A binder for this site on apolipoprotein M, from a percomorph fish, has two kinds of chemistry to satisfy. The target's strands present aromatic and aliphatic side chains, while nearby loops and helices carry serines, arginines and lysines. Covering the first group sheds water favorably, but covering the second costs hydrogen bonds that the binder must replace.

Target sequence: MVCEKLVHPLDQLEPHHLEGKWALVAGSLNHPSSMDSLRLRDSITMYFSNSSEAPAISYTQVNRFGDQCQDLHYNVSVQRSSFTFDVGNRFELTGSFLYTSCPDCVVMQWVVKSKKRLSTDLYLLSRRREVEQQEMEEFKAQLRCYQLPTPVVMDPTKELCPEQPESQPTAAAAAAQTEETTVEQKA

Starting minibinder, 66 residues: MIKFEDLTEEQKEIVRAMALTGLPVENGEFFKEDDEWRIIYTLNGERYELPKEDAEEVAEILGLDD

Structure prediction before any mutation:
Amino acid sequence: MVCEKLVHPLDQLEPHHLEGKWALVAGSLNHPSSMDSLRLRDSITMYFSNSSEAPAISYTQVNRFGDQCQDLHYNVSVQRSSFTFDVGNRFELTGSFLYTSCPDCVVMQWVVKSKKRLSTDLYLLSRRREVEQQEMEEFKAQLRCYQLPTPVVMDPTKELCPEQPESQPTAAAAAAQTEETTVEQKA
Amino acid sequence: MIKFEDLTEEQKEIVRAMALTGLPVENGEFFKEDDEWRIIYTLNGERYELPKEDAEEVAEILGLDD
């Protein structure tokens, strides 16, 4: 399709569209080691929460590696369709939301910039574990516009990490408590 | 050799943030051999070594030579 539309950042992201839970369906990056690492993850879950006041949004990413879950918690500033992660001063992680015809998807373009790196990632997120073929082909067309490699497509048969109780800070601690006392309340 | 737990709290946060971008060096071992950084990390019981260019990138971001 036409690259102009496929690479054009959205004018604005709908206020509540981003909130809640997303699964990574597919991703592609032009940084080889990061692409290799993406292939090693069984699943990735992203959570966005508008806790109080814009423009800051709470972001949680849960990476699954076999039986291990890694939780990453960051604030993200969102202005229209552009975003910046609060990751300190040693590198920059910014980007924008791109067009998608999929109503329960978002497409994110991430830009990683450091002294030695300037790379671009595209991620297809969905409320579902899979998307329809035409939705995936649209994402692949976006990748071609960015000259990014064939995407890693996440295996929908691999489980997402369990949701964490708000009262516990770590996955290991939360899992232990879940088994012991509170498992039924969040499951 | 430097392990993740030997890093400063600031360096630990940087390592965690790099996992957002797909560099999973959180369980990494960092060592300098012949004036070059090597980084070996473990995922699901398997050990991986970053390519030389990426190990130098990570070392630079973390300020390991500072």

All structures and binding outcomes here are computed, and none has been tested by experiment. Every edit is made to the binder's working design, the best so far, and judged against it.

## Variant 1

If you put aspartate in place of Gly22 and serine in place of Leu50, predicted binding goes down. Asp22 keeps glycine's backbone hydrogen bond to target Ser37 and adds a salt bridge to target Arg117. However, neighboring binder Thr21 loses its backbone bond to target Ser34, and Ser50 gives up a faint contact. The new side chain may unsettle the loop.

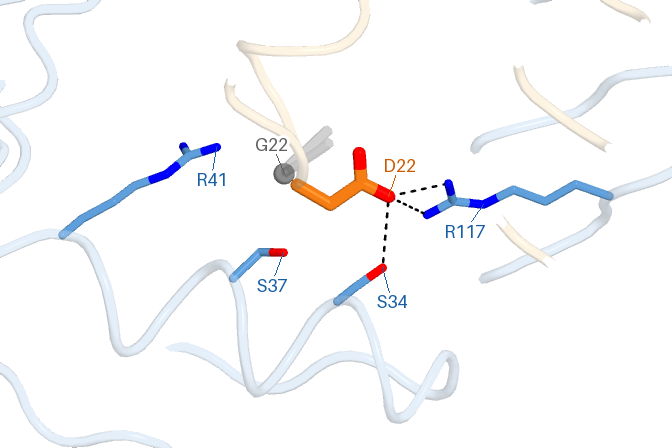
Aspartate (orange) in place of Gly22 (gray), with target Ser34, Ser37, Arg41 and Arg117 (blue). Throughout, dashed lines are the polar contacts of just the one model drawn; some don't hold up in repeat predictions, and the text doesn't count them.

## Variant 2

When you put histidine in place of Asn44, predicted affinity holds. The loop asparagine only brushes the target, whereas histidine rests on target Phe65 and hydrogen-bonds to the backbone there and at Gly66. These bonds may merely replace bonds to water, and the edit is not kept.

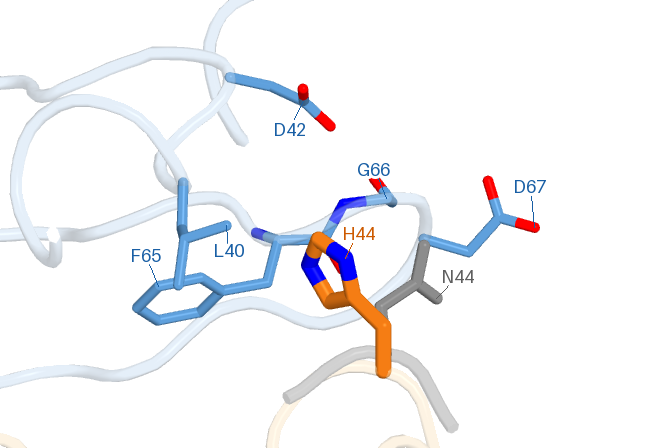
Histidine in place of Asn44, near target Phe65, Gly66 and Asp67.

## Variant 3

The variant with tryptophan in place of Leu20, phenylalanine in place of Tyr48 and lysine in place of Glu57 is predicted to bind far worse. No reliable pose emerges, so explanations rest on the earlier structure. There Leu20, on the first helix, fits among target Leu72, Tyr74, Phe85 and Leu93, where tryptophan may be too bulky. Lysine would also bring positive charge toward target Arg117.

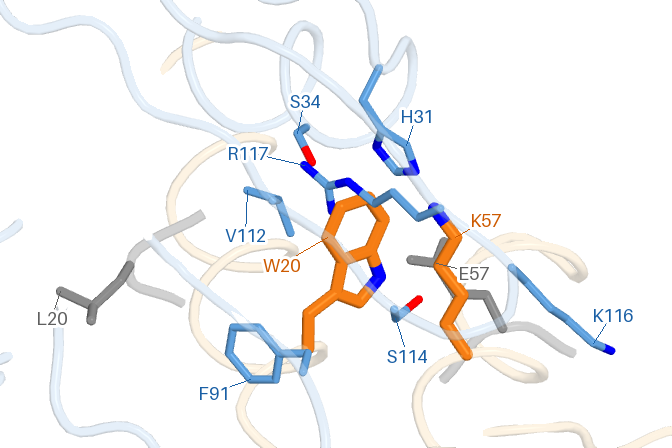
Tryptophan in place of Leu20 and lysine in place of Glu57, overlaid on the earlier pose with target Phe91, Val112, Lys116 and Arg117.

## Variant 4

With glutamate in place of Leu20, glutamine in place of Gly22 and tryptophan in place of Ile61, the binder is expected to bind worse. Glu20 hydrogen-bonds to target Tyr59, but sets a charge beside target Leu93 and Trp110, which is probably costly. Gln22 adds bonds to target Arg41 and Tyr123, and Trp61 leans on target Phe91, without rescuing the combination.

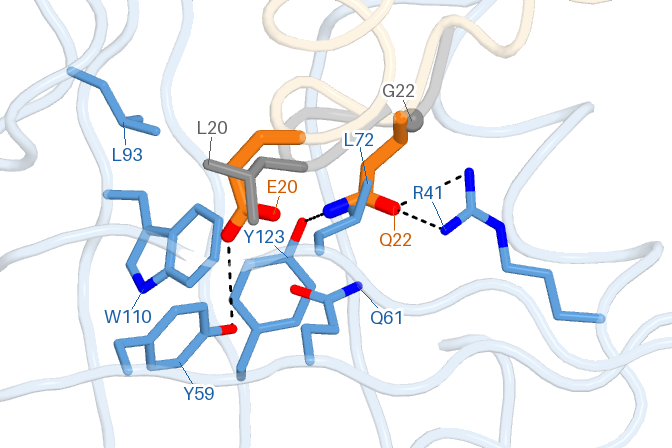
Glutamate in place of Leu20 and glutamine in place of Gly22, with target Arg41, Tyr59, Leu93, Trp110 and Tyr123.

## Variant 5

If you put glutamate in place of Ala17, serine in place of Gly22 and alanine in place of Leu50, predicted binding drops sharply. The model finds no dependable pose. Ala17 normally sits against target Tyr74, Val87 and Phe91, a greasy patch that plausibly disfavors a larger, charged residue, though the other edits may contribute.

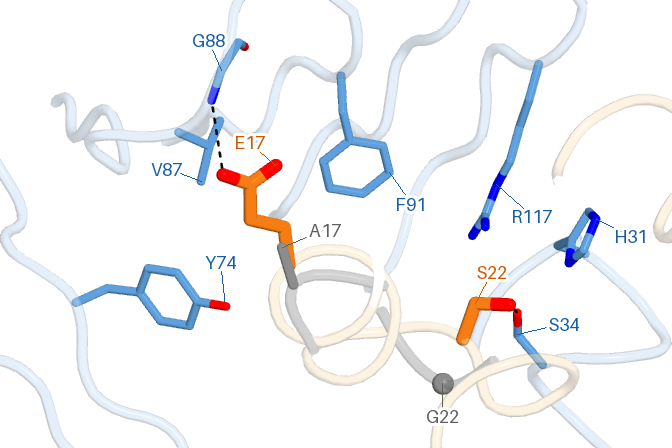
Glutamate in place of Ala17 and serine in place of Gly22, with target Ser34, Tyr74, Val87 and Phe91.

## Variant 6

When you put proline in place of both Leu20 and Gly22, and aspartate in place of Glu60, predicted affinity falls steeply. Pro20 still touches target Leu93 but lacks leucine's contacts with target Leu72, Tyr74 and Phe85. Proline restricts the backbone and has no amide hydrogen, so the pair may distort the helix end and loop. Asp60's salt bridge to target Lys115 does not compensate.

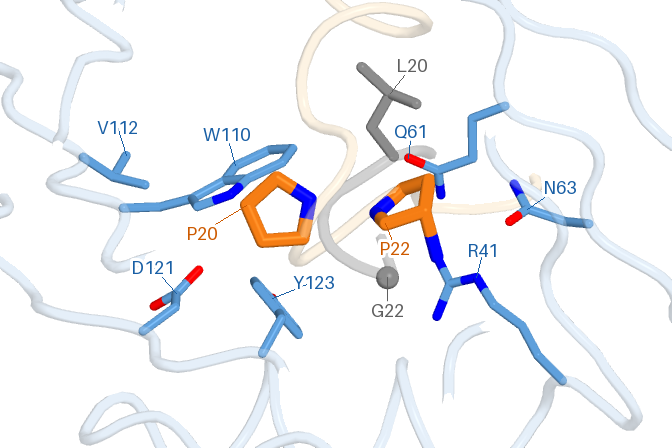
Proline in place of Leu20 and Gly22, with the old binder overlaid on the new pose near target Gln61, Trp110 and Tyr123.

## Variant 7

The variant with lysine in place of Arg16 and aspartate in place of Glu57 is predicted to bind better. Position 16 only grazes the target either way. On the second helix, Asp57 trades glutamate's contacts with target His31 and Arg117 for a hydrogen bond to target Ser114 and contact with Lys116. The shorter acid may fit this basic loop better, although neither edit is tested alone. Both enter the working design.

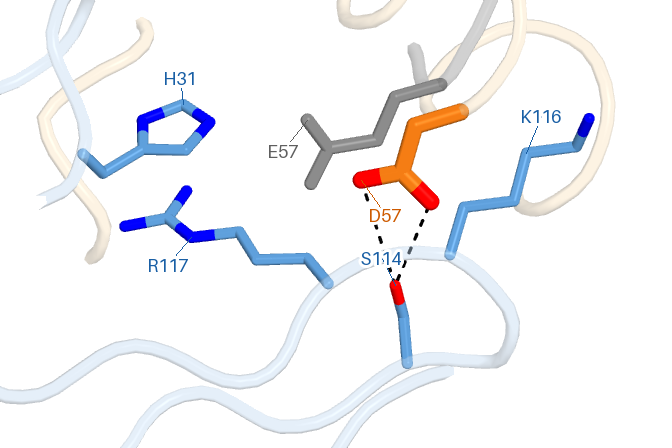
Aspartate in place of Glu57, with target His31, Ser114, Lys116 and Arg117.

## Variant 8

With arginine in place of Ile61, the binder is expected to bind better. Arginine preserves the backbone bond to target Arg90 and the packing against target Phe91 and Ser114, while binder Glu60 gains a salt bridge to Arg90. That bridge may help, but the contacts do not fully explain the gain, since Arg61 approaches the like charge of target Arg117. The edit is carried forward.

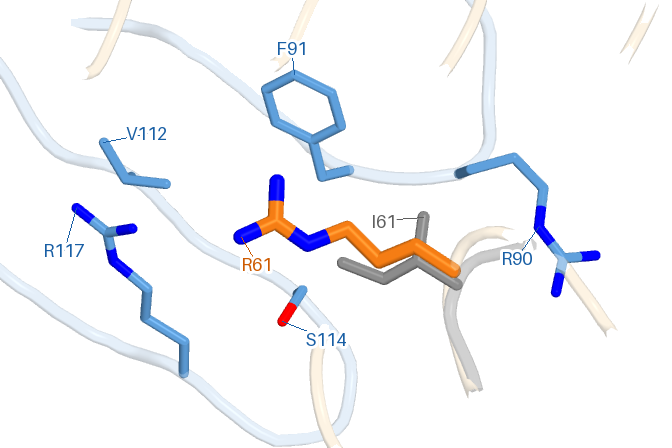
Arginine in place of Ile61, with target Arg90, Phe91, Ser114 and Arg117.

## Variant 9

If you put isoleucine in place of Leu43 and histidine in place of Tyr48, predicted binding stays put. Both strand positions still touch target Leu40, and Ile43 also keeps target Phe65. This patch seems tolerant of similar shapes. Neither edit is adopted here.

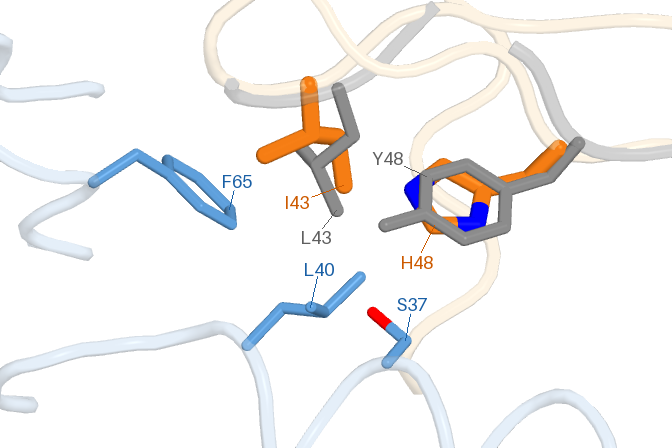
Isoleucine in place of Leu43 and histidine in place of Tyr48, with target Leu40 and Phe65.

## Variant 10

When you put asparagine in place of Glu26 and isoleucine in place of Leu43, predicted affinity holds. Asn26 retains the hydrogen bond to target Gln70, suggesting that this loop position needs no charge, and Ile43 packs as leucine does. The working design is unchanged.

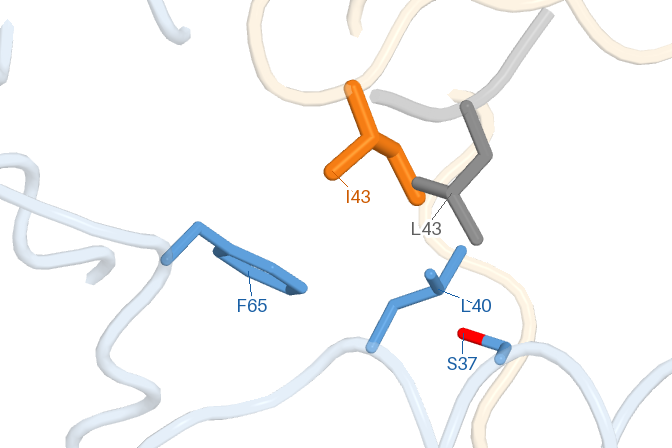
Isoleucine in place of Leu43, with target Ser37, Leu40 and Phe65.

## Variant 11

The variant with arginine in place of Glu26 and glutamate in place of Asp54 is predicted to bind far worse. The binder takes a different pose, with Arg26 pairing with target Asp86 instead of Gln70. Glu54 finds no stable partner, whereas Asp54 hydrogen-bonds to target His31 and Ser33. The original residues may help set the binder's orientation.

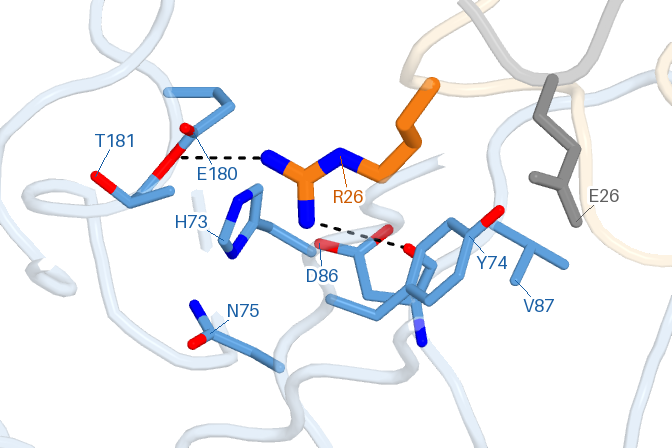
Arginine in place of Glu26, with the old binder overlaid on the new pose near target Tyr74, Asp86 and Val87.

## Variant 12

With alanine in place of Leu23, the binder is expected to bind about the same. Both loop residues only skim the target. Binder Ala19 gains backbone bonds to target Arg41 and Asn63, while binder Thr21 exchanges packing against target Leu93 and Val112 for a bond to Asp121. The changes appear to cancel, and Leu23 stays.

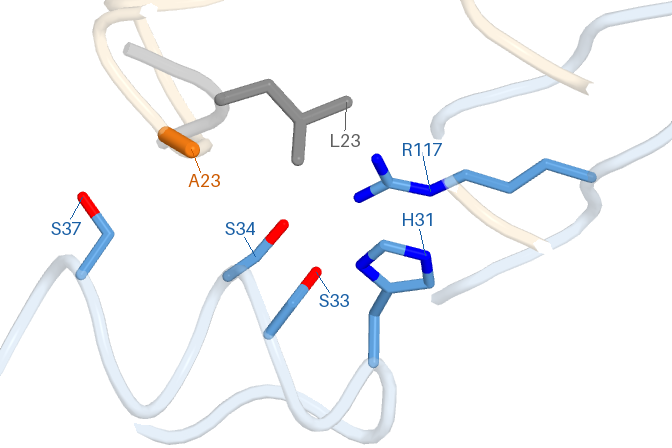
Alanine in place of Leu23, with target His31, Ser33, Ser34, Ser37 and Arg117.

## Variant 13

If you put leucine in place of Ala17 and glutamate in place of Asp66, predicted binding goes down. Leu17 reaches target Phe85, but binder Leu20 loses target Leu93, so the added bulk may displace the helix. Terminal Glu66 forms a salt bridge to target Arg90 as binder Glu60 loses its own.

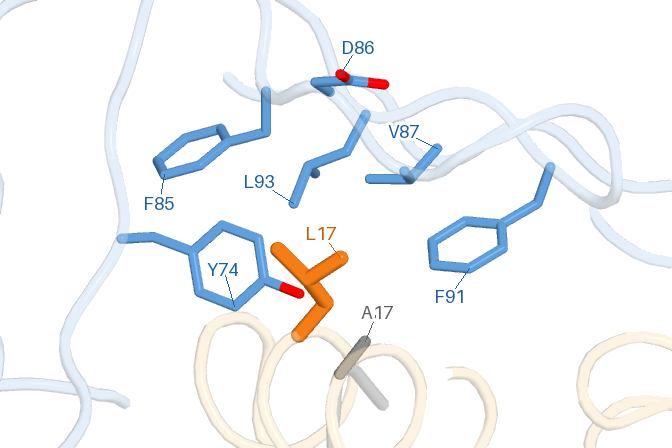
Leucine in place of Ala17, with target Tyr74, Phe85, Val87, Phe91 and Leu93.

## Variant 14

When you put aspartate in place of Pro24 and glutamate in place of Asp57, predicted affinity falls. Asp24 bonds to target Ser37 and Arg41, which proline's side chain cannot do, but leaves the loop less constrained. Glu57 loses the bond to target Ser114. This fits a preference for the shorter acid without isolating it.

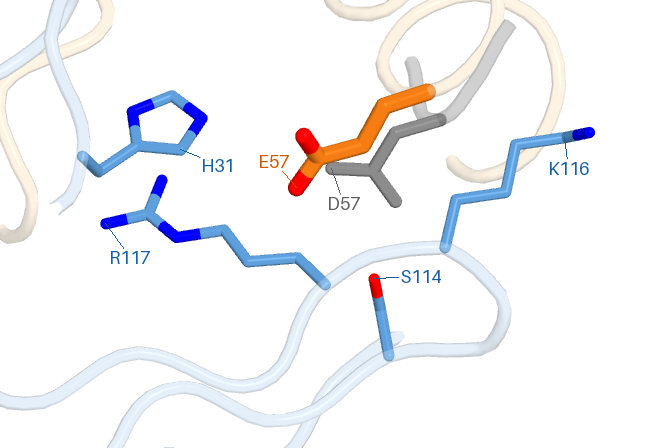
Glutamate in place of Asp57, with target His31, Ser114, Lys116 and Arg117.

## Variant 15

The variant with alanine in place of both Val15 and Leu23, and isoleucine in place of Leu43, is predicted to bind better. Position 15 has no lasting target contact before or after, Ile43 keeps target Leu40 and Phe65, and the other shifts repeat those seen with Ala23 alone. The contacts leave the gain unexplained; Ala15 might act through the binder's own fold. All three edits are kept.

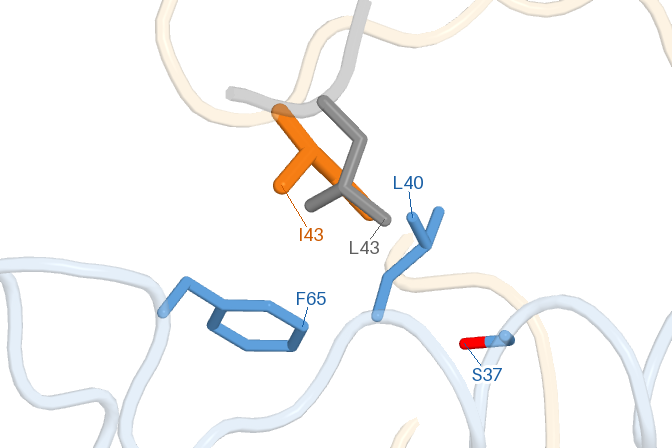
Isoleucine in place of Leu43, beside target Ser37, Leu40 and Phe65.

## What the predictions favor

This last variant is the best overall and is predicted to bind far better than the start. It carries Ala15, Lys16, Ala23, Ile43, Asp57 and Arg61.

Final sequence: MIKFEDLTEEQKEIAKAMALTGAPVENGEFFKEDDEWRIIYTINGERYELPKEDAEDVAERLGLDD

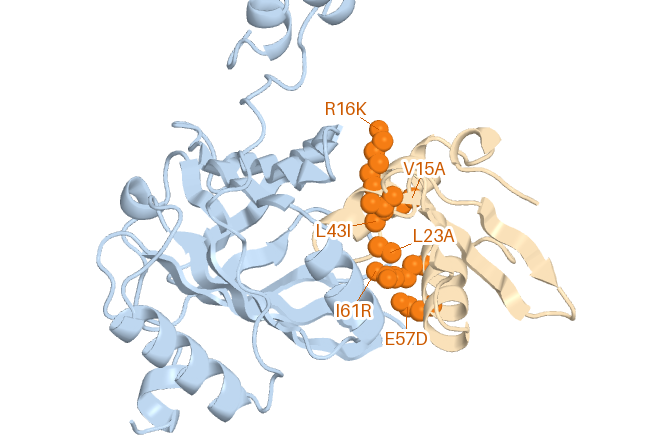
The final complex, with the target pale blue, the binder pale orange and the changed side chains as orange spheres.

At the core, the predictions favor a small binder Ala17 against target Tyr74, Val87 and Phe91, and an aliphatic Leu20 among target Leu72, Tyr74, Phe85 and Leu93. Binder Thr21 and Gly22 follow with backbone hydrogen bonds to the target's Ser34 and Ser37. Every variant altering position 17, 20 or 22 fares worse, though always with other edits present.

Around that core, the predictions favor short acids at binder positions 54 and 57, facing target His31, Ser33 and Ser114, and arginine at 61 beside target Phe91. Position 26 suits a hydrogen-bond partner for target Gln70, and position 43 a branched hydrophobic residue against target Leu40 and Phe65. The predictions argue against bulk, charge or proline in the core, and against reversing the charge at 26 or 57. A new salt bridge is no assurance of better predicted binding when the existing fit is disturbed.